Side-chain swaps in a minibinder for a sigma-70 region 2 protein

The target is a bacterial RNA polymerase sigma-70 region 2 domain-containing protein.

Target sequence: MDHLEDAAIISLYWHRDAQAIPATAEKYGSYCTAVARNILRDQRDTEECVNDTYLRAWNAMPPHRPAVLSAFLGKITRNLALNRRRKDAAEKRGGGEADAVFEELAQVVSHQDTPESDLDRRELLGAINEFLAALPDTKRRIFVCRYWYFDSVPDIARRFALSENHVYVTLHRLRTQLRRRLSERGFML

Starting binder: MTEKEKKIKLASIVLDIFKLIFKWLKKSDQFKEDFGDLTEEQVQEVFEEPVSQLLKAIEKYLK

Folding the sequences together gives this model.
């Protein structure tokens, strides 16, 4: 195999030599393709993702100098593929999960209605932070999937190998526990 | 407080909660494995979609 060594490839990026991209593609194209295809499953999307990987590497080096080039490229490829997959799923759902997530979070903070209390936003966020810190890792991961990624209950269930009812109950209990904790600390809107 | 003012306040609090959840995501082992070598700007590019979806939901709520 007539591949450049990784250090030589990284040097091409640092010297802004356009040969960096074809050298990367020659040595690591099959690897990046495998990473993207495992996530996207569509050939055109995979090819676009891999090309975007090279452009991201071009923009990252300099100033980045990866210790292990294959790991660096694989991480970029996986992250672009995951972002593309999320965008495709969101387009199919029309943003309905984002609406539901907003309403669920709003419900958590809107139940406090007493005239003695004006919430210090910083203390409210501190209480929420403490709640998240106390969660077992699995429950925190489920919370993030729902409230950051807008994943549906069925998708979360599939990802965690749980029933949909189990995920629904878990999320409902997490919201209820959080709401109760905020109420105990006197938070209101 | 007017109904409009209450809605705006609630939406801003939800946005801050969303930012807090992102801080927890950034601390996770999975995030460090997936994104640890990327700049903050590159990470923001990858996560642009969730922010866009939340902002659209807020716009609908405030109508």

Every structure and outcome here is computed, and none comes from a binding measurement.

We begin with F47Y, in the binder's third helix, a swap that is expected to enhance affinity. Phe47 rests against the target's Trp148, whereas the tyrosine only grazes it. Elsewhere, binder Gln30 reaches target Arg141 and Val144, and binder Glu33 forms a salt bridge with Arg141, although binder Ile21 loses some contact. The benefit may therefore be indirect. This mutant becomes the incumbent, the design we build on and compare against.

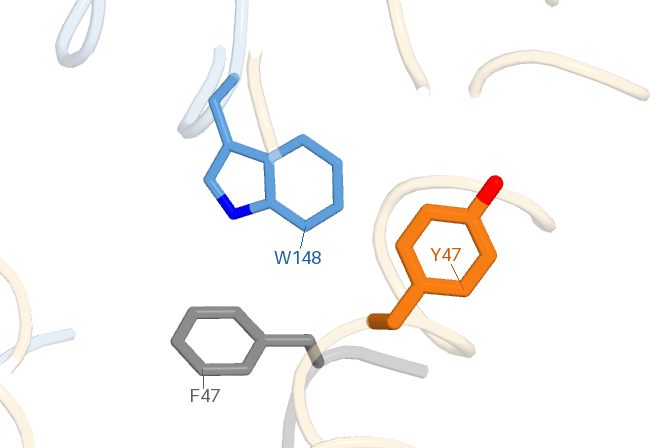
F47Y beside target Trp148, with the old side chain gray, the new one orange and target residues blue. Here and below, any dashes link polar atoms that lie close in one sampled model; only those that persist from model to model count as bonds in the text.

Next door, E48F leaves predicted affinity about the same. Neither side chain makes lasting contact with the target, so the ring apparently has nothing to bury itself against. We keep Glu48.

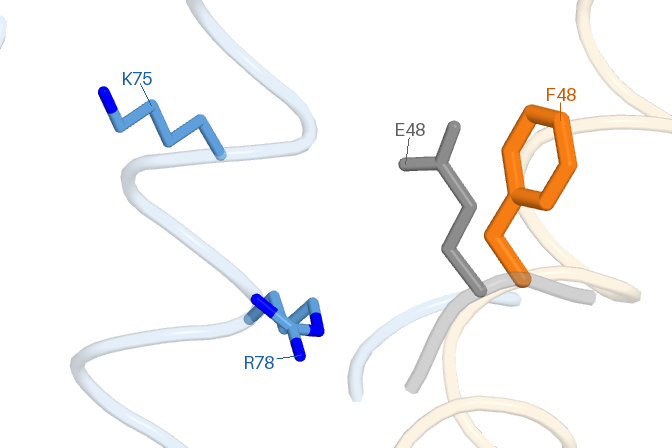
E48F with target Lys75 and Arg78.

The mutant F35R, in the second helix, underperforms in silico and is dropped. Phe35 lies against target Tyr149, but arginine finds no stable partner, and binder Gln30 loses Arg141 and Val144. A flexible, charged side chain may hold this region less well than a ring.

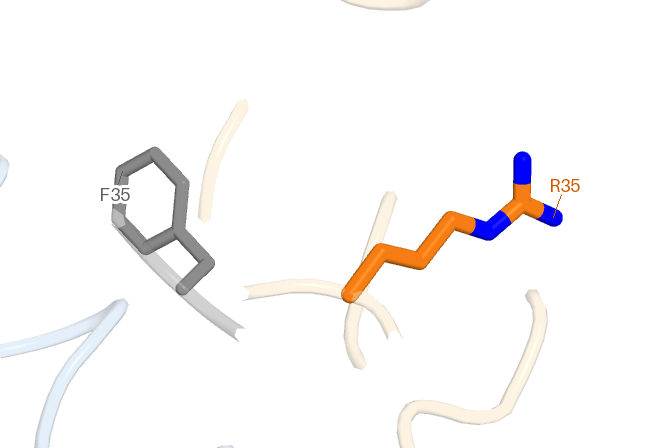
F35R, with no target residue near enough to draw.

In the first helix, I21D is computed to be strongly unfavorable. Ile21 nestles against target Phe143 and Trp148; aspartate engages neither, and the binder moves. The likely problem is that a carboxylate is costly to strip of water among nonpolar neighbors. Ile21 stays.

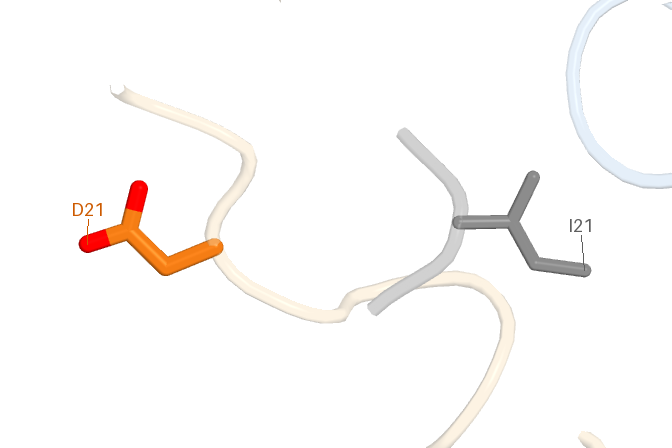
I21D, with no target residue within drawing range.

Back in the third helix, Y47P is expected to reduce affinity sharply. The light touch on target Trp148 disappears, the binder repositions, and its Phe35 and Pro50 lose target Tyr149 and Phe150, respectively. Proline lacks a backbone amide hydrogen, so a distorted helix seems a better explanation than the small contact lost. We retain Tyr47.

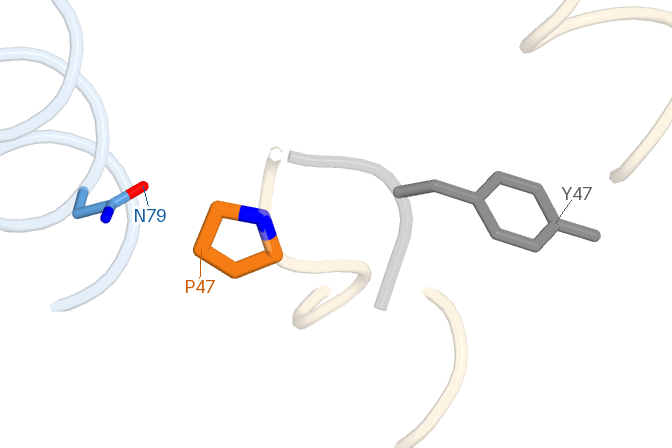
Y47P with target Asn79.

With D16E, in the first helix, the prediction is essentially unchanged. Asp16 forms a salt bridge with target Arg121 and leans on Leu125, while the longer glutamate keeps only Leu125. That salt bridge therefore looks dispensable. The incumbent stands.

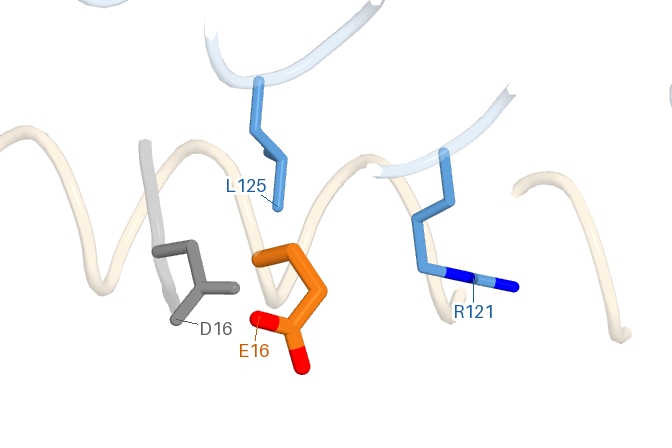
D16E with target Arg121 and Leu125.

Now consider F18Y + Y47F, which underperforms in silico. In the first helix, Tyr18 keeps the old ring's contacts with target Trp148 and Phe150, adds Leu105 and Tyr147, and hydrogen-bonds to the Tyr147 backbone. Phe47 meets target Asn38, Trp148 and Tyr149. Yet binder Gln30 and Glu33 lose the contacts that arrived with Tyr47. Undoing that swap could explain the decline, so we cannot judge Tyr18 alone. Neither change is kept.

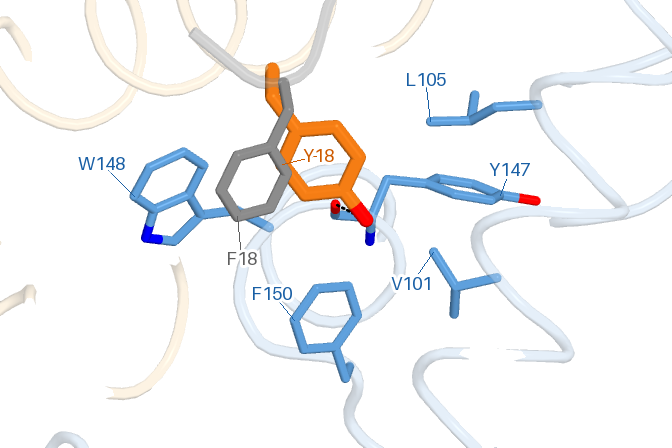
F18Y with target Val101, Leu105, Tyr147, Trp148 and Phe150.

The first-helix swap A11I is computed to be unfavorable. Alanine fits against target Phe102, but the larger isoleucine only brushes it as the binder shifts and its Val14 loses target Ala106. The space is probably too tight for a branched side chain, and Ala11 remains.

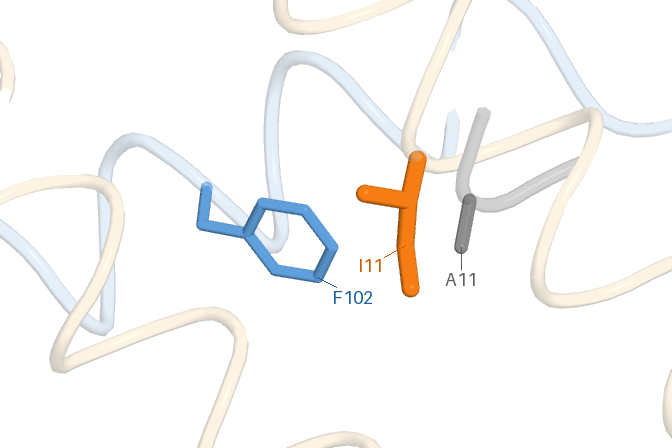
A11I with target Phe102.

For D16W + I21F, both in the first helix, affinity is expected to fall steeply. Trp16 trades the salt bridge for packing against target Arg121 and Leu124. Phe21 keeps target Phe143 and Trp148 and adds Leu132 and Tyr147. Meanwhile, binder Ser12 loses a hydrogen bond to Arg121, and binder Leu20 and Trp24 give up contacts. The extra bulk may crowd this helix, though we cannot say which ring is responsible. We discard the pair.

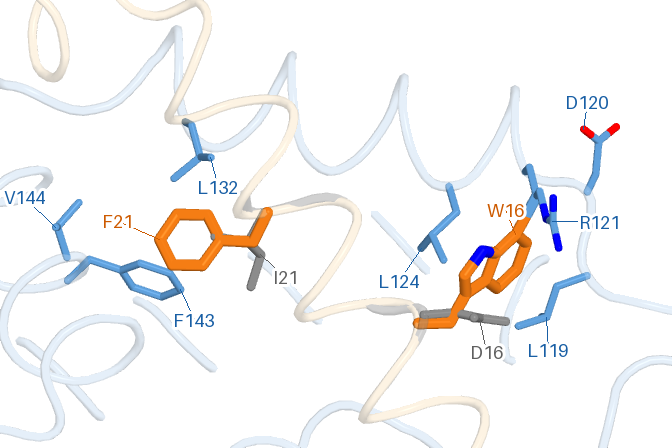
D16W + I21F with target Leu119, Asp120, Arg121, Leu124, Leu132, Phe143 and Val144.

Late in the first helix, L25F outperforms the incumbent in silico. Both side chains meet target Val144, Trp148 and Tyr149, and binder Phe35 actually loses its hold on Tyr149. With no new partners to explain the gain, a plausible reading is that the broader ring fills this aromatic patch better. Phe25 joins Tyr47 in the new incumbent.

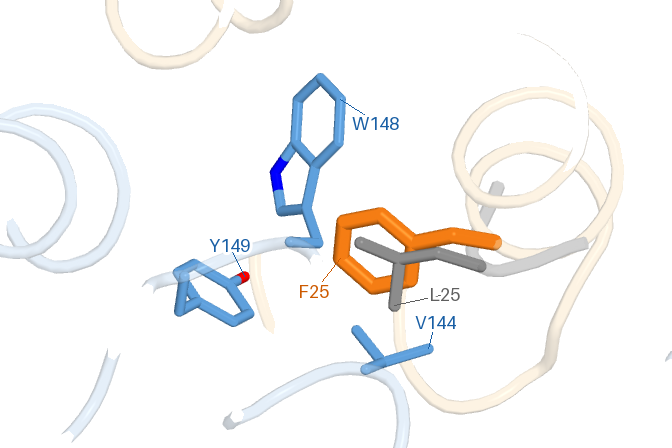
L25F with target Val144, Trp148 and Tyr149.

The second-helix mutant E33D + F35I is computed to be highly unfavorable and is set aside. The shorter Asp33 loses the salt bridge to target Arg141, and Ile35 skims target Arg78 where phenylalanine skimmed Tyr149. Lost reach, a lost ring or both could be the cause.

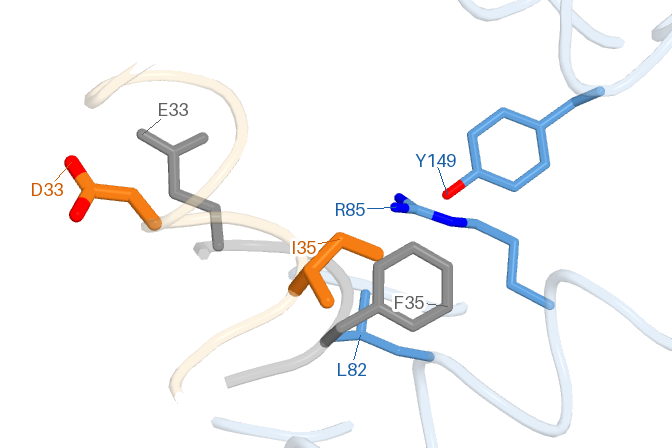
E33D + F35I with target Leu82, Arg85 and Tyr149.

Reversing a third-helix charge with K56E has a neutral predicted effect. Neither residue holds on to the target, which may be why the charge matters little. Binder Phe35 regains target Tyr149 without evident benefit, and we keep Lys56.

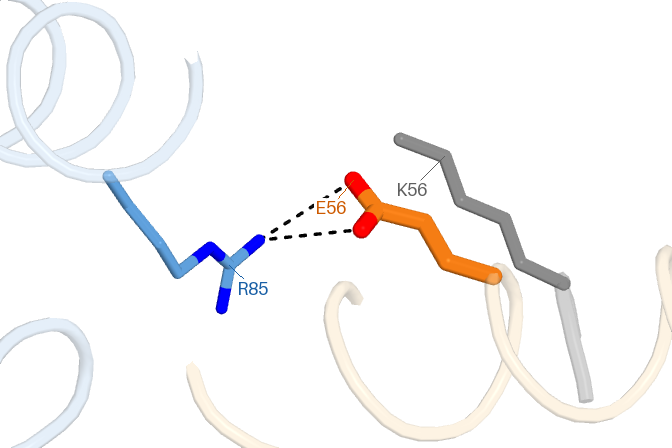
K56E with target Arg85.

Next comes M1A + F22Y, which is expected to reduce affinity. The binder's first residue has no persistent target contact either way, and in the first helix Tyr22 lies against target Trp148 just as Phe22 does. The hydroxyl might be awkward to bury, but the contacts do not explain the result or separate the swaps. Both are dropped.

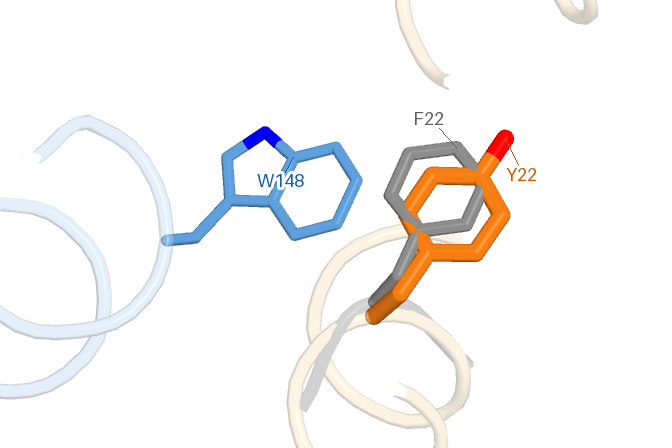
F22Y with target Trp148.

Taken together, K9M + Q53I is computed to be favorable. In the first helix, Met9 keeps lysine's contact with target Thr114 and adds Pro115. In the third, Ile53 takes over from glutamine against target Phe150. Binder Lys23 also gains a hydrogen bond to target Asn129, and binder Ser28 reaches target Arg140. Nonpolar side chains plausibly suit these two target loops, though the credit belongs to the pair. Both enter the incumbent.

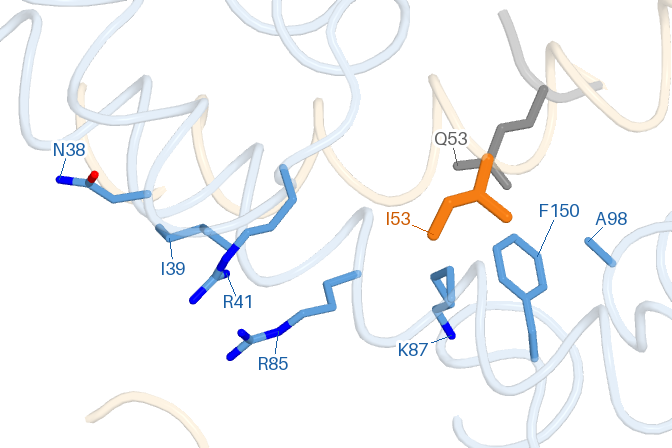
Q53I with target Asn38, Ile39, Arg41, Arg85, Lys87, Ala98 and Phe150.

Removing a first-helix side chain with F25G gives a mutant that underperforms badly in silico. Of the ring's contacts with target Val144, Trp148 and Tyr149, only a faint touch on Val144 survives, and the binder settles differently. Glycine probably leaves a cavity and may loosen the helix. Phe25 stays.

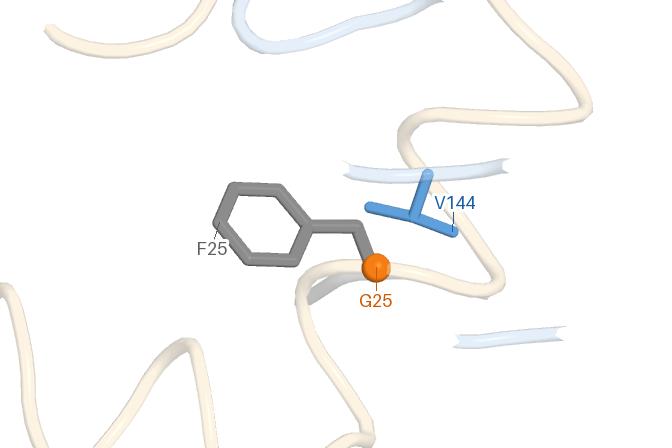
F25G with target Val144.

For L10Y + D16Y, also in the first helix, the computed effect is unfavorable. Tyr10 keeps target Val109 but exchanges Ala106 for Ser110. Tyr16 lies against target Arg121 and Leu124 with no salt bridge. The binder moves, and its Ser12 loses its hydrogen bonds to Arg121. This echoes the Trp16 mutant and suggests crowding, but neither ring at position 16 is tested alone. The incumbent is unchanged.

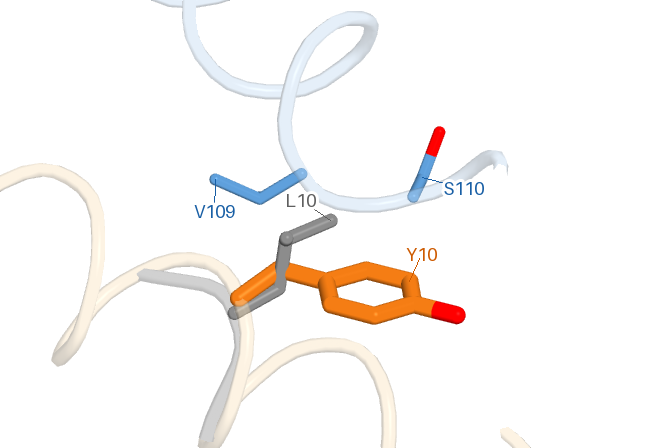
L10Y with target Val109 and Ser110.

The mutant F22Q + F25K is expected to reduce affinity severely. The original first-helix rings both cover target Trp148, with Phe25 also meeting Val144 and Tyr149. The mutant yields no reliable bound arrangement, so we cannot describe new contacts. Putting a polar and a charged side chain there presumably dismantles the hydrophobic cluster, and we keep both rings.

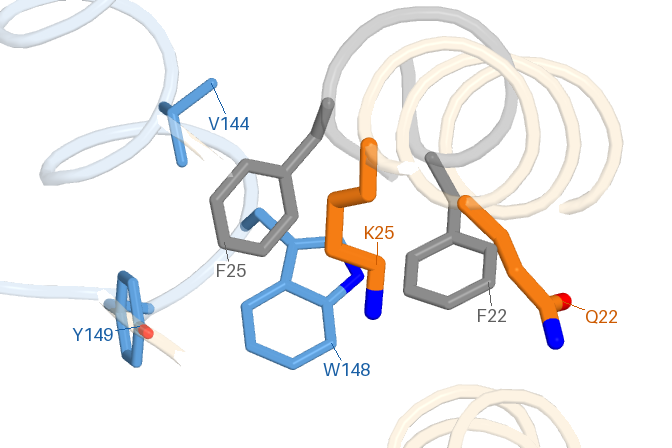
F22Q + F25K overlaid on the incumbent's position, with target Val144, Trp148 and Tyr149.

The best design overall thus carries K9M + L25F + F47Y + Q53I. It far outperforms the starting binder in silico, and its interface is predicted with confidence.

Final binder: MTEKEKKIMLASIVLDIFKLIFKWFKKSDQFKEDFGDLTEEQVQEVYEEPVSILLKAIEKYLK

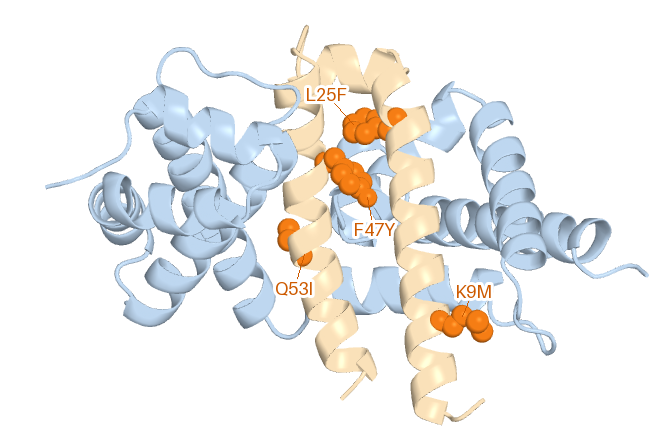
The final complex, with the target pale blue, the binder pale orange and side chains that differ from the start as orange spheres.

So what does this target want? The predictions favor a largely nonpolar first helix, with binder Leu10, Ile13, Val14, Ile17, Leu20 and Trp24 lining a surface that runs from target Phe102 to Ala133. They favor a small side chain at binder position 11, isoleucine at 21, and phenylalanines at 18, 22 and 25 around target Trp148, with the clearest evidence for a ring at 25.

Around that core, the predictions favor binder Tyr47, Met9 together with Ile53, and keeping Phe35 along with Glu33, which reaches target Arg141. Position 16 accepts either acid, and the swaps at 48 and 56 make little difference. They argue against charge at 21 or 35, glycine at 25, proline at 47, polar replacements at 22 and 25 together, and paired bulky additions along the first helix, even when those touch more of the target.